# Reshaping a nanobody against pyridoxine/pyridoxamine 5'-phosphate oxidase

The surface that this nanobody covered on pyridoxine/pyridoxamine 5'-phosphate oxidase from Xanthomonas campestris pv. campestris was a patchwork of loops, strands and helices, bearing charged, polar and hydrophobic side chains. All structures and effects on binding described here came from computation, not from experiment.

Target sequence: MTDLYAEALATFATLYAEAQNSAEIEASAMTVATANLDGRPSARTVLLKAFDARGFVFYTHLDSAKGRDLQTHPQAALLFLWRSLREAGIQVRIEGGVQLVSADESDAYFASRPRMSQIGAWASLQSQTLGSREEFEAAIAKVEATFDGRDVPRPDGWGGFRVVPQAFEFWYGAKFRLHERWRYEADAASHWSKRMLYP

Starting nanobody: QVQLVESGGALVQPGGSLRLSCAASGFPIIFSSNRWYRQAPGKEREWVAGIDSDGGYTSYEDSVEGRFTISRDDARNTVYLQMNSLKPEDTAVYYCAAVDTFDEEHGELYWGQGTQVTVSS

Folding the sequences together gives this model.
């Protein structure tokens, strides 16, 4: 019996490792599409920070537009586009429900970040609008002084979201329009299926 | 304004070493993912090495792994490429690039102007 979810996840892991060792300047960059309760969609590029059998994790400010969408309408689509891979690029789409990452896991991740990145997260929260480079540098210096000689804790308004996959779609670009598309989907009972799609 | 300026390119004999520098201005380099690329005459630009903003993770193209080392000096706001055991096929214009990853967001992509490395006897 083939575990199709495990197969899809392993396929992603293989392609992601390939992208990390390629000309892709930031393999972890992914589009995250969200929607508000009225069904109005929006999208932006964020960075994948972790993935495993539980899902795909990114961190952000919870009071951002994406953070507000996901807290009220917890569904997301992720899109990776790695133009440098294979013959004509690879696209991966992942769709699913979204969970808030636990405080313990978020704290552990935040603590693992370089100190200046930790300080940057605080500086971003204390300044909703930055009008100049000087204002940004001043915000950084203020936070550095605040935490001088101490560990930098995770800000309350900074957290993670986990996209729990309900579908994967792998698009393998090829010359002469011979692209391969494979779709993995879970039904309501979490039973997975796999099929080849036409380009 | 964000700028990346490469320096350190030179003419060197096979087997020699060079260190390239990419000095950033307009943002702290620690908030970026950085890559070195190279372009030989008549060829497409190819990736050489990378260092990410998250944990300082490094990666290398197969033909340079073990010979080249990418690193970052946050105090000097500079990314380096240490190139050892240079070969004639390493001859190229070397470019650094950075993507601003401040606060877990993918920002603008910036390129330097390039520095020439020539390996010949």
């Amino acid at each position: 019996m083939t575990d199709l979810y495990a197969e899809a996840l392993a396929t992603f892991a293989t392609l992601y490792a390939e992208a990390q060792n390629s000309a892709e300047i930031e393999a972890s960059a992914m589009t995250v599409a969200t929607a508000n309760l009225d069904g109005r969609p929006s999208a932006r590029t964020v960075l994948l920070k972790a993935f495993d059998a539980r899902g795909f994790v990114f961190y952000t400010h919870l009071d951002s537009a994406k953070g507000r969408d996901l807290q009220t309408h917890p569904q997301a689509a992720l899109l990776f586009l790695w133009r440098s891979l294979r013959e004509a690029g690879i696209q991966v789409r992942i769709e699913g429900g979204v969970q808030l990452v636990s405080a313990d896991e978020s704290d552990a991740y935040f603590a693992s970040r370089p100190r200046m990145s930790q300080i940057g997260a605080w500086a971003s929260l204390q300044s909703q609008t930055l009008g100049s480079r000087e204002e940004f540098e001043a915000a950084i210096a203020k936070v550095e002084a605040t935490f001088d000689g101490r560990d930098v804790p995770r800000p309350d308004g900074w957290g993670g979201f986990r996209v729990v996959p309900q579908a994967f779609e792998f698009w393998y670009g090829a010359k002469f329009r011979l692209h391969e598309r494979w779709r993995y989907e879970a039904d309501a009972a979490s039973h997975w299926s796999k099929r080849m799609l036409y380009p | 304004q964000v700028q990346l300026v490469e320096s350190g390119g030179a003419l060197v004999q096979p087997g020699g070493s060079l260190r390239l520098s990419c000095a950033a201005s307009g943002f702290p380099i620690i908030f970026s993912s950085n890559r070195w690329y190279r372009q030989a005459p008549g060829k497409e630009r190819e990736w050489v090495a990378g260092i990410d903003s998250d944990g300082g993770y490094t990666s290398y193209e197969d033909s340079v792994e073990g010979r080249f080392t990418i690193s970052r000096d946050d105090a000097r706001n500079t990314v380096y490429l240490q190139m050892n055991s240079l070969k004639p096929e390493d001859t190229a214009v070397y470019y650094c690039a950075a993507v601003d990853t401040f606060d877990e967001e993918h920002g603008e992509l910036y390129w330097g102007q390039g520095t020439q490395v020539t390996v010949s006897s």

Residues are numbered sequentially along each chain, not by an antibody scheme. Each candidate was made from the best design so far, called the template, and compared with it.

## Candidate 1: A97Y

The first swap put tyrosine in place of the binder's Ala97, at the base of CDR3. The starting design had no reliable placement on the target, so the alanine had no assignable contacts.

Relative to the template, A97Y seemed to leave predicted complex formation just as poor. The candidate also lacked a dependable pose, leaving no contacts to interpret, and Ala97 stayed.

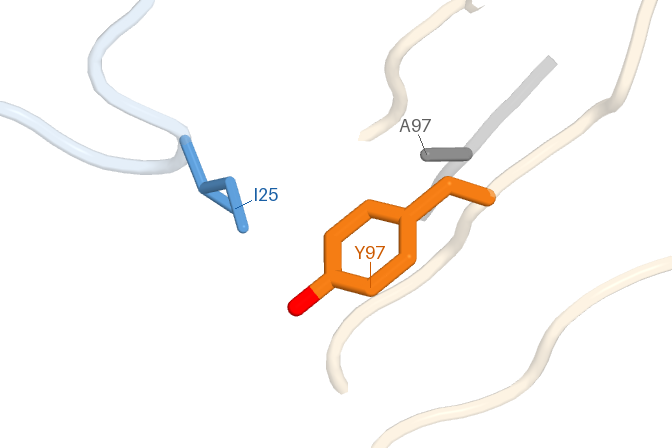
A97Y is shown with target Ile25, with the old side chain in gray, the new one in orange and the target in blue. In every panel, a dashed line is a polar contact in that particular model; the text counts only contacts that most of the models share.

## Candidate 2: Y57R

In the binder's CDR2, Tyr57, likewise without assignable contacts, became arginine.

Predicted affinity after Y57R stood above that of the template, and the candidate took its place. The binder now adopted a credible pose, although Arg57 only grazed target Gln20. So faint a contact did not explain the gain.

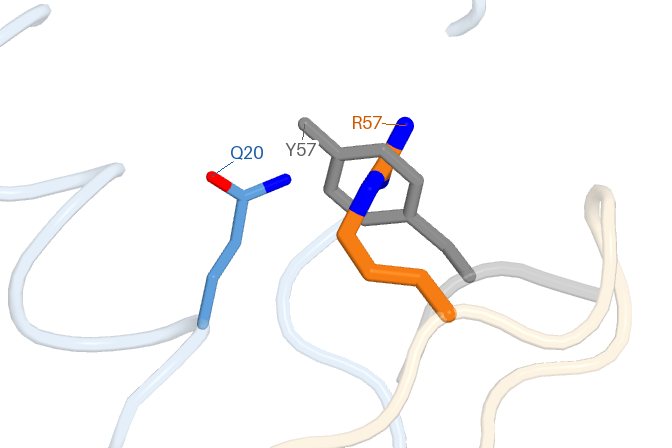
Y57R is shown with target Gln20.

## Candidate 3: H106N

The binder's His106, in CDR3, rested against target Ala29 and Thr45. It was swapped for the smaller asparagine.

For the H106N variant, modelled affinity relative to the template fell, and the pose became uncertain. The histidine ring may have supplied packing against these strand residues that a short amide could not. His106 was kept.

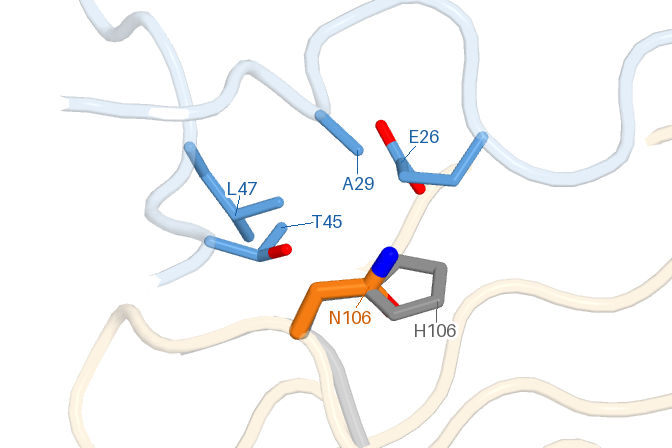
H106N is shown with target Glu26, Ala29, Thr45 and Leu47.

## Candidate 4: E104I

Isoleucine replaced the binder's Glu104 in CDR3. The glutamate formed salt bridges with target Lys49 and Arg113, packed against that lysine, and shared a backbone hydrogen bond with target Leu47.

For E104I, the model expected binding to fall, though with some doubt, and the swap was dropped. No trustworthy pose remained. A hydrocarbon side chain cannot pair with positive charges, so the loop may have lost an anchor.

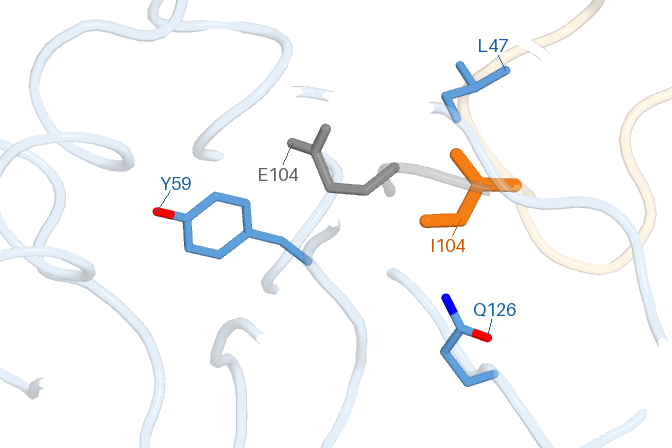
E104I is shown with target Leu47, Tyr59 and Gln126, with the old binder laid onto the new pose.

## Candidate 5: D103Q

The neighboring CDR3 residue, Asp103, touched and hydrogen-bonded to target Ser124. It became glutamine, which is neutral and one carbon longer.

Relative to the template, D103Q was predicted to favor complex formation, and it was carried forward. Gln103 packed against and hydrogen-bonded to both Ser124 and His61 of the target, while binder Phe31 gained contact with target Ser117. The extra reach plausibly let one side chain serve two partners.

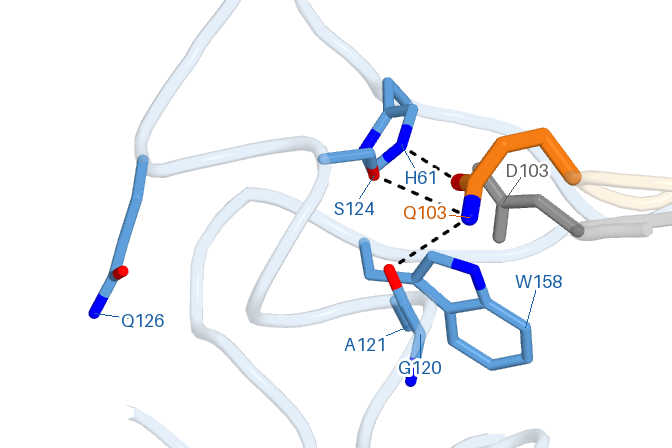
D103Q is shown with target residues including His61, Ser124 and Trp158.

## Candidate 6: P28L+S59V

The binder's Pro28, a CDR1 residue with no lasting target contact, became leucine. Its Ser59, which brushed target Gln20 and Asn21 from CDR2, became valine.

Computed affinity after P28L+S59V stood above that of the template, and both swaps were adopted. Val59 packed against target Asn21, and binder Arg35 gained a hydrogen bond to the backbone of target Ser22. Leu28 had no consistent partner. A closer fit to that target loop may have helped, but neither swap was tested alone.

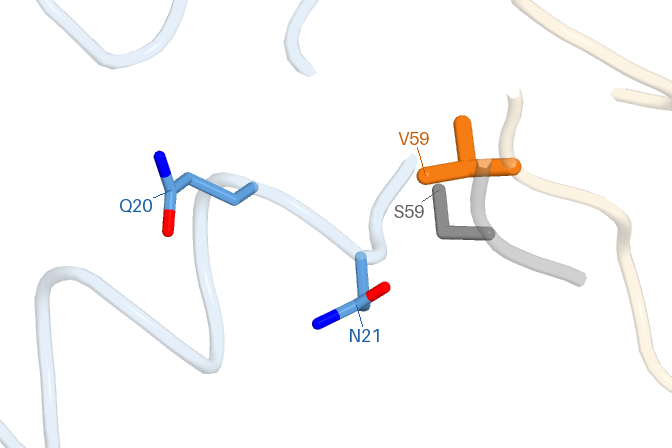
S59V is shown with target Gln20 and Asn21.

## Candidate 7: R57T+E104V+E105Q

Three charged binder residues were made neutral. Arg57 had leaned on target Gln20, Glu104 had held target Lys49 and the Leu47 backbone, and Glu105 had formed a salt bridge with target Lys66.

For this variant, predicted affinity relative to the template fell sharply, and all three swaps were discarded. The binder could no longer be placed reliably. Removing both CDR3 charges that paired with lysines was a likely cause, though the individual effects could not be separated.

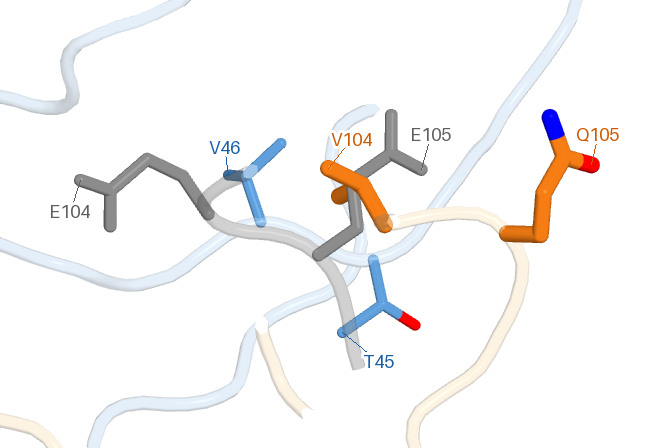
E104V+E105Q is shown with target Thr45 and Val46, with the old binder laid onto the new pose.

## Candidate 8: E105L

Here only the binder's Glu105, the salt-bridge partner of target Lys66, was changed, to leucine.

For E105L, the model expected binding to fall, so the template stood. Leu105 merely skimmed target Arg133, and binder Glu104 lost its bonds to target Leu47 and Lys49. New packing elsewhere, including binder Leu28 against target Ile140, did not compensate. The charge at position 105 probably helped hold this stretch of CDR3 in place.

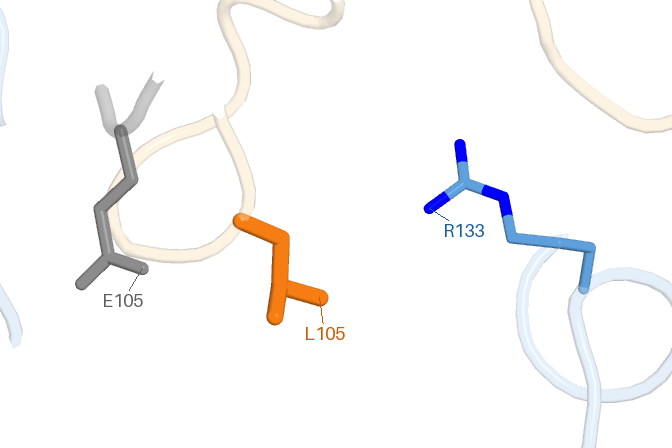
E105L is shown with target Arg133, with the old binder laid onto the new pose.

## Candidate 9: D54E

The binder's Asp54, in CDR2, scarcely reached target Lys49. Glutamate kept its charge on a longer arm.

Relative to the template, D54E seemed to leave modelled complex formation about the same, and it was not kept. Glu54 formed a salt bridge with target Arg113 and packed against it and Pro114, while binder Arg57 lost its packing on target Gln20. These changes may have offset each other, or the salt bridge may only have repaid the cost of displacing water.

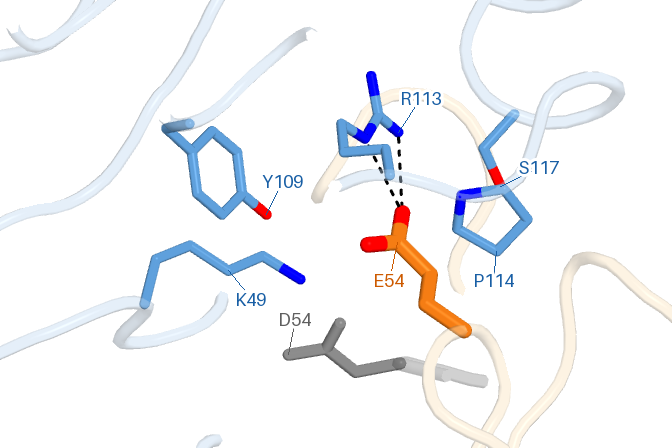
D54E is shown with target residues including Lys49, Arg113 and Pro114.

## Candidate 10: V59Y+V99W+F102Y

Three binder side chains grew. Val59 in CDR2 had contacted target Asn21. In CDR3, Val99 had lain against target Ile25, and Phe102 against target Ser124 and Phe136.

Predicted affinity after these swaps stood roughly level with that of the template, which was retained. Tyr59 of the binder hydrogen-bonded to target Gln20, Trp99 covered target Ile25 and Glu26, and Tyr102 moved to target Leu130. Meanwhile, binder Glu104 lost its bonds to target Leu47 and Lys49. The larger side chains apparently traded one set of contacts for another.

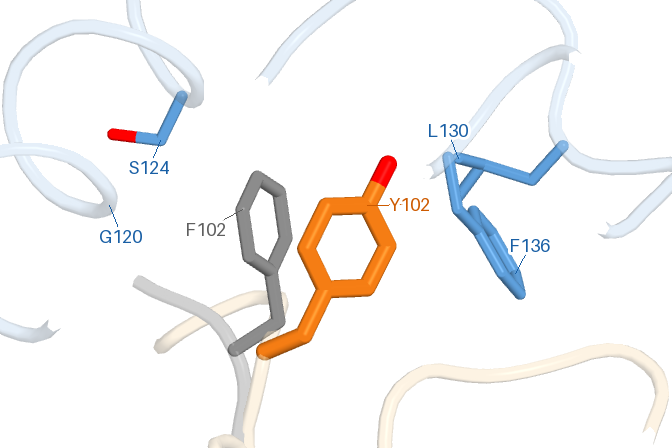
F102Y is shown with target Gly120, Ser124, Leu130 and Phe136.

## Candidate 11: S53Y+G107M+E108Q

The binder's Ser53, in CDR2, lightly touched target Glu26 and became tyrosine. In CDR3, Gly107 and Glu108, neither in steady contact with the target, became methionine and glutamine.

For this variant, computed affinity relative to the template rose, and all three swaps went forward. Tyr53 packed against target Glu26 and Leu47 and hydrogen-bonded to target Lys49. Met107 settled on target Thr45 and Leu47, while Gln108 found no regular partner. Enclosing the hydrophobic Leu47 from two loops was a plausible benefit, although no single swap could be credited.

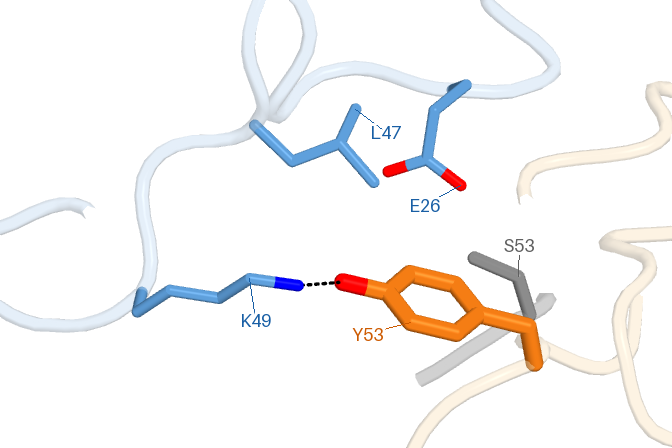
S53Y is shown with target Glu26, Leu47 and Lys49.

## Candidate 12: V99F

The binder's Val99, still against target Ile25, was swapped for phenylalanine.

For V99F, the model expected binding to rise, and this candidate became the template. Phe99 spanned target Ile25 and Glu26. Binder Asp54 gained a hydrogen bond to target Ser117, and binder Glu104 left target Leu47 for Thr60 and Lys66. The ring probably covered the target loop better than valine, as tryptophan had also done amid other swaps, though the rearranged polar contacts may have contributed.

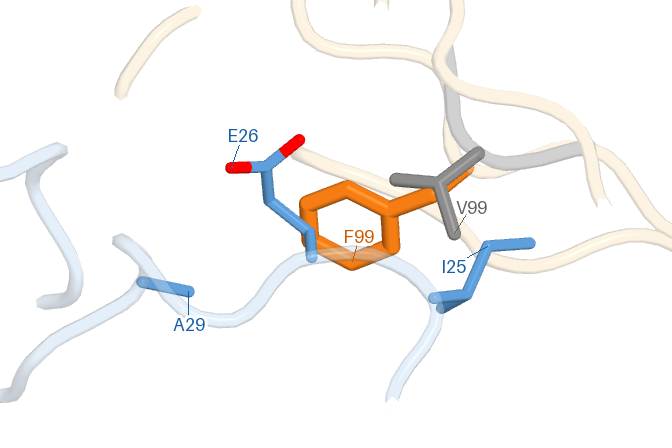
V99F is shown with target Ile25, Glu26 and Ala29.

## Candidate 13: N34D+G55D

Two binder residues became aspartate: Asn34 in CDR1, which grazed target Ile25, and Gly55 in CDR2, which grazed target Pro114.

Relative to the template, N34D+G55D seemed to leave predicted complex formation essentially unaffected, and the pair was set aside. Asp34 still only brushed target Ile25, and Asp55 made no lasting contact. Neither new charge found a positive partner on the target, which may be why little changed.

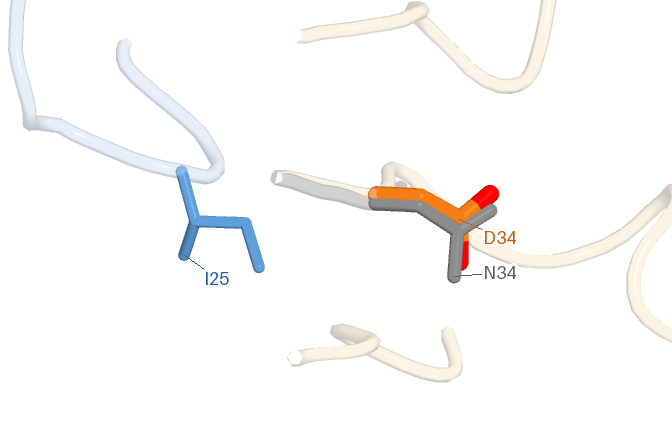
N34D is shown with target Ile25.

## Candidate 14: R57Q

By now the binder's Arg57 packed against target Gln20 and hydrogen-bonded to its backbone. It was shortened to glutamine.

Modelled affinity after R57Q stood about level with that of the template, so arginine remained. Gln57 had no stable contact, but binder Glu105 gained a salt bridge with target Arg44. The arginine's contacts therefore appeared dispensable at this stage, or were balanced by gains elsewhere.

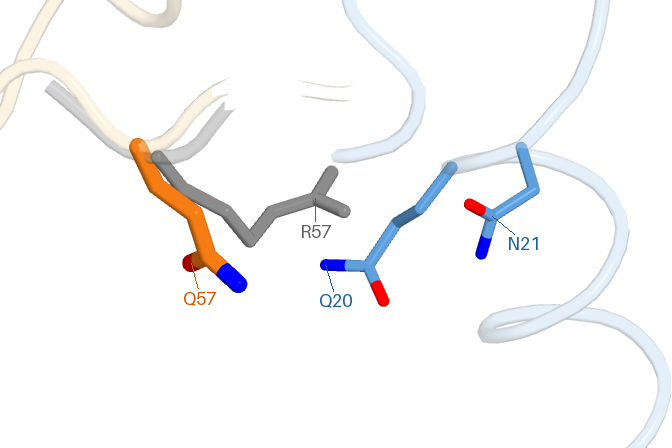
R57Q is shown with target Gln20 and Asn21.

## Candidate 15: E104W

Tryptophan replaced the binder's Glu104, which touched and hydrogen-bonded to target Thr60 and formed a salt bridge with target Lys66.

For the E104W variant, predicted affinity relative to the template probably fell, and glutamate was kept. Trp104 packed against target Tyr59, Thr60, His61 and Trp158, with hydrogen bonds to target His61 and Ser124. As with isoleucine, the missing negative charge may have mattered more than any added packing.

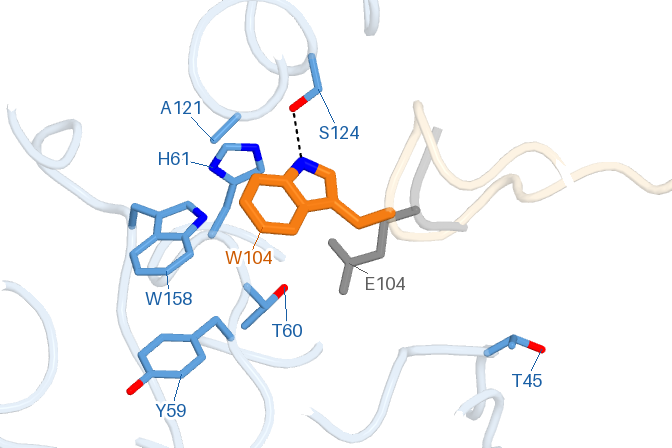
E104W is shown with target residues including Tyr59, Thr60, His61, Ser124 and Trp158.

## Candidate 16: R35Y

The binder's Arg35, in CDR1, hydrogen-bonded to the backbone of target Gln20, Ser22 and Glu24 and lay against target Ile25. It became tyrosine.

For R35Y, the model expected binding to fall, and the swap was rejected. Tyr35 kept the Ile25 contact but bonded to the backbone of target Glu26 instead. Binder framework residues Tyr37 and Trp47 lost their packing on target Ala23 and Asn21, respectively. A lone hydroxyl probably could not replace arginine's fan of hydrogen-bond donors.

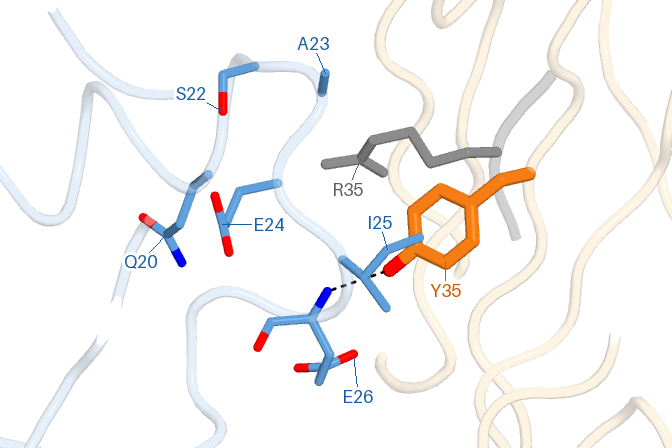
R35Y is shown with target Gln20 and Ser22 through Glu26.

## Candidate 17: L28I+Y53D+V59S

The binder's Leu28, now resting on target Phe136 and Ile140, became isoleucine. Its Tyr53, which engaged target Glu26, Leu47 and Lys49, became aspartate. Its Val59, only skimming target Gln20 and Asn21, reverted to serine.

Relative to the template, these swaps were predicted to strongly disfavor complex formation, and none was kept. Ile28 scarcely reached target Phe136, Asp53 formed a salt bridge with target Lys49 but lost the ring's packing, and Ser59 remained peripheral. Binder Arg35 also lost its bonds to target Ser22 and Glu24. Lost packing likely outweighed the new charge pair, though the blame could not be assigned to one swap.

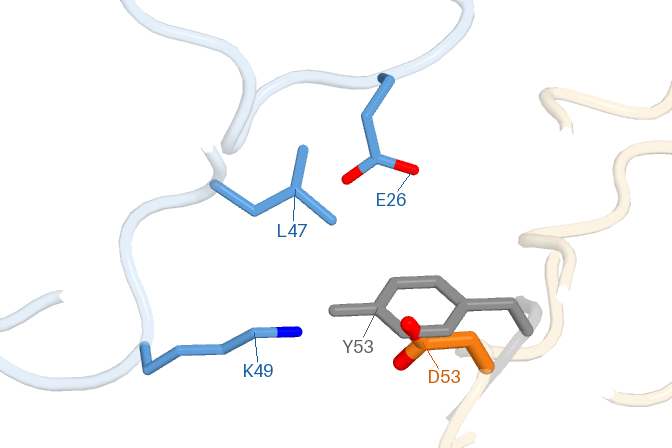
Y53D is shown with target Glu26, Leu47 and Lys49.

## The resulting design

The best design was candidate 12, carrying P28L+S53Y+Y57R+S59V+V99F+D103Q+G107M+E108Q. Its predicted binding was far better than that of the starting nanobody, and its interface was modelled with confidence.

Final sequence: QVQLVESGGALVQPGGSLRLSCAASGFLIIFSSNRWYRQAPGKEREWVAGIDYDGGRTVYEDSVEGRFTISRDDARNTVYLQMNSLKPEDTAVYYCAAFDTFQEEHMQLYWGQGTQVTVSS

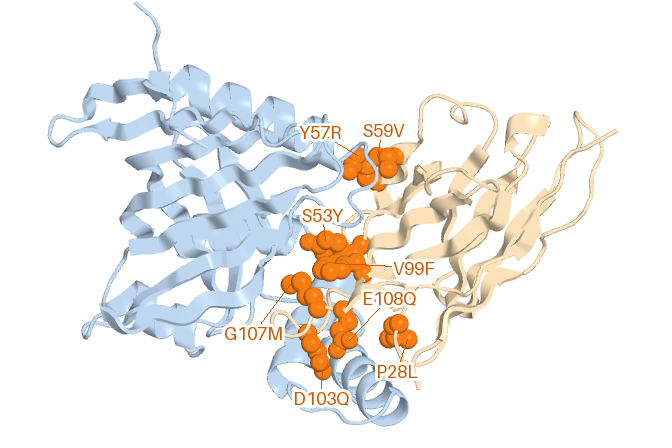
The whole final complex is shown with the target in pale blue, the binder in pale orange and the side chains that differ from the start as orange spheres.

## What this target wants from a binder

Along the target stretch from Gln20 to Glu26, the predictions favored arginine at binder position 35 to bond with the backbone, and phenylalanine at 99 to cover Ile25 and Glu26. The binder's framework Tyr37 and Trp47 supported this patch.

Around target Thr45 and Leu47, they favored substantial packing side chains: binder Tyr53 and Met107, which arrived together, and histidine over asparagine at 106. The target's helical face, including Met116, Gly120, Phe136 and Ile140, was covered by the binder's hydrophobic Leu28, Ile30, Phe31 and Phe102.

Near target Lys66, the predictions favored glutamate at binder position 105 and probably at 104, while binder Asp54 paired with target Arg113. Glutamine was preferred to aspartate at 103, although its early contacts were not evident in the final interface.

The predictions argued against replacing those two glutamates with hydrophobic residues, exchanging Arg35 for tyrosine, or giving up the packing at 28 and 53 together. Extra contacts offered no expected benefit when they came at the expense of these anchors.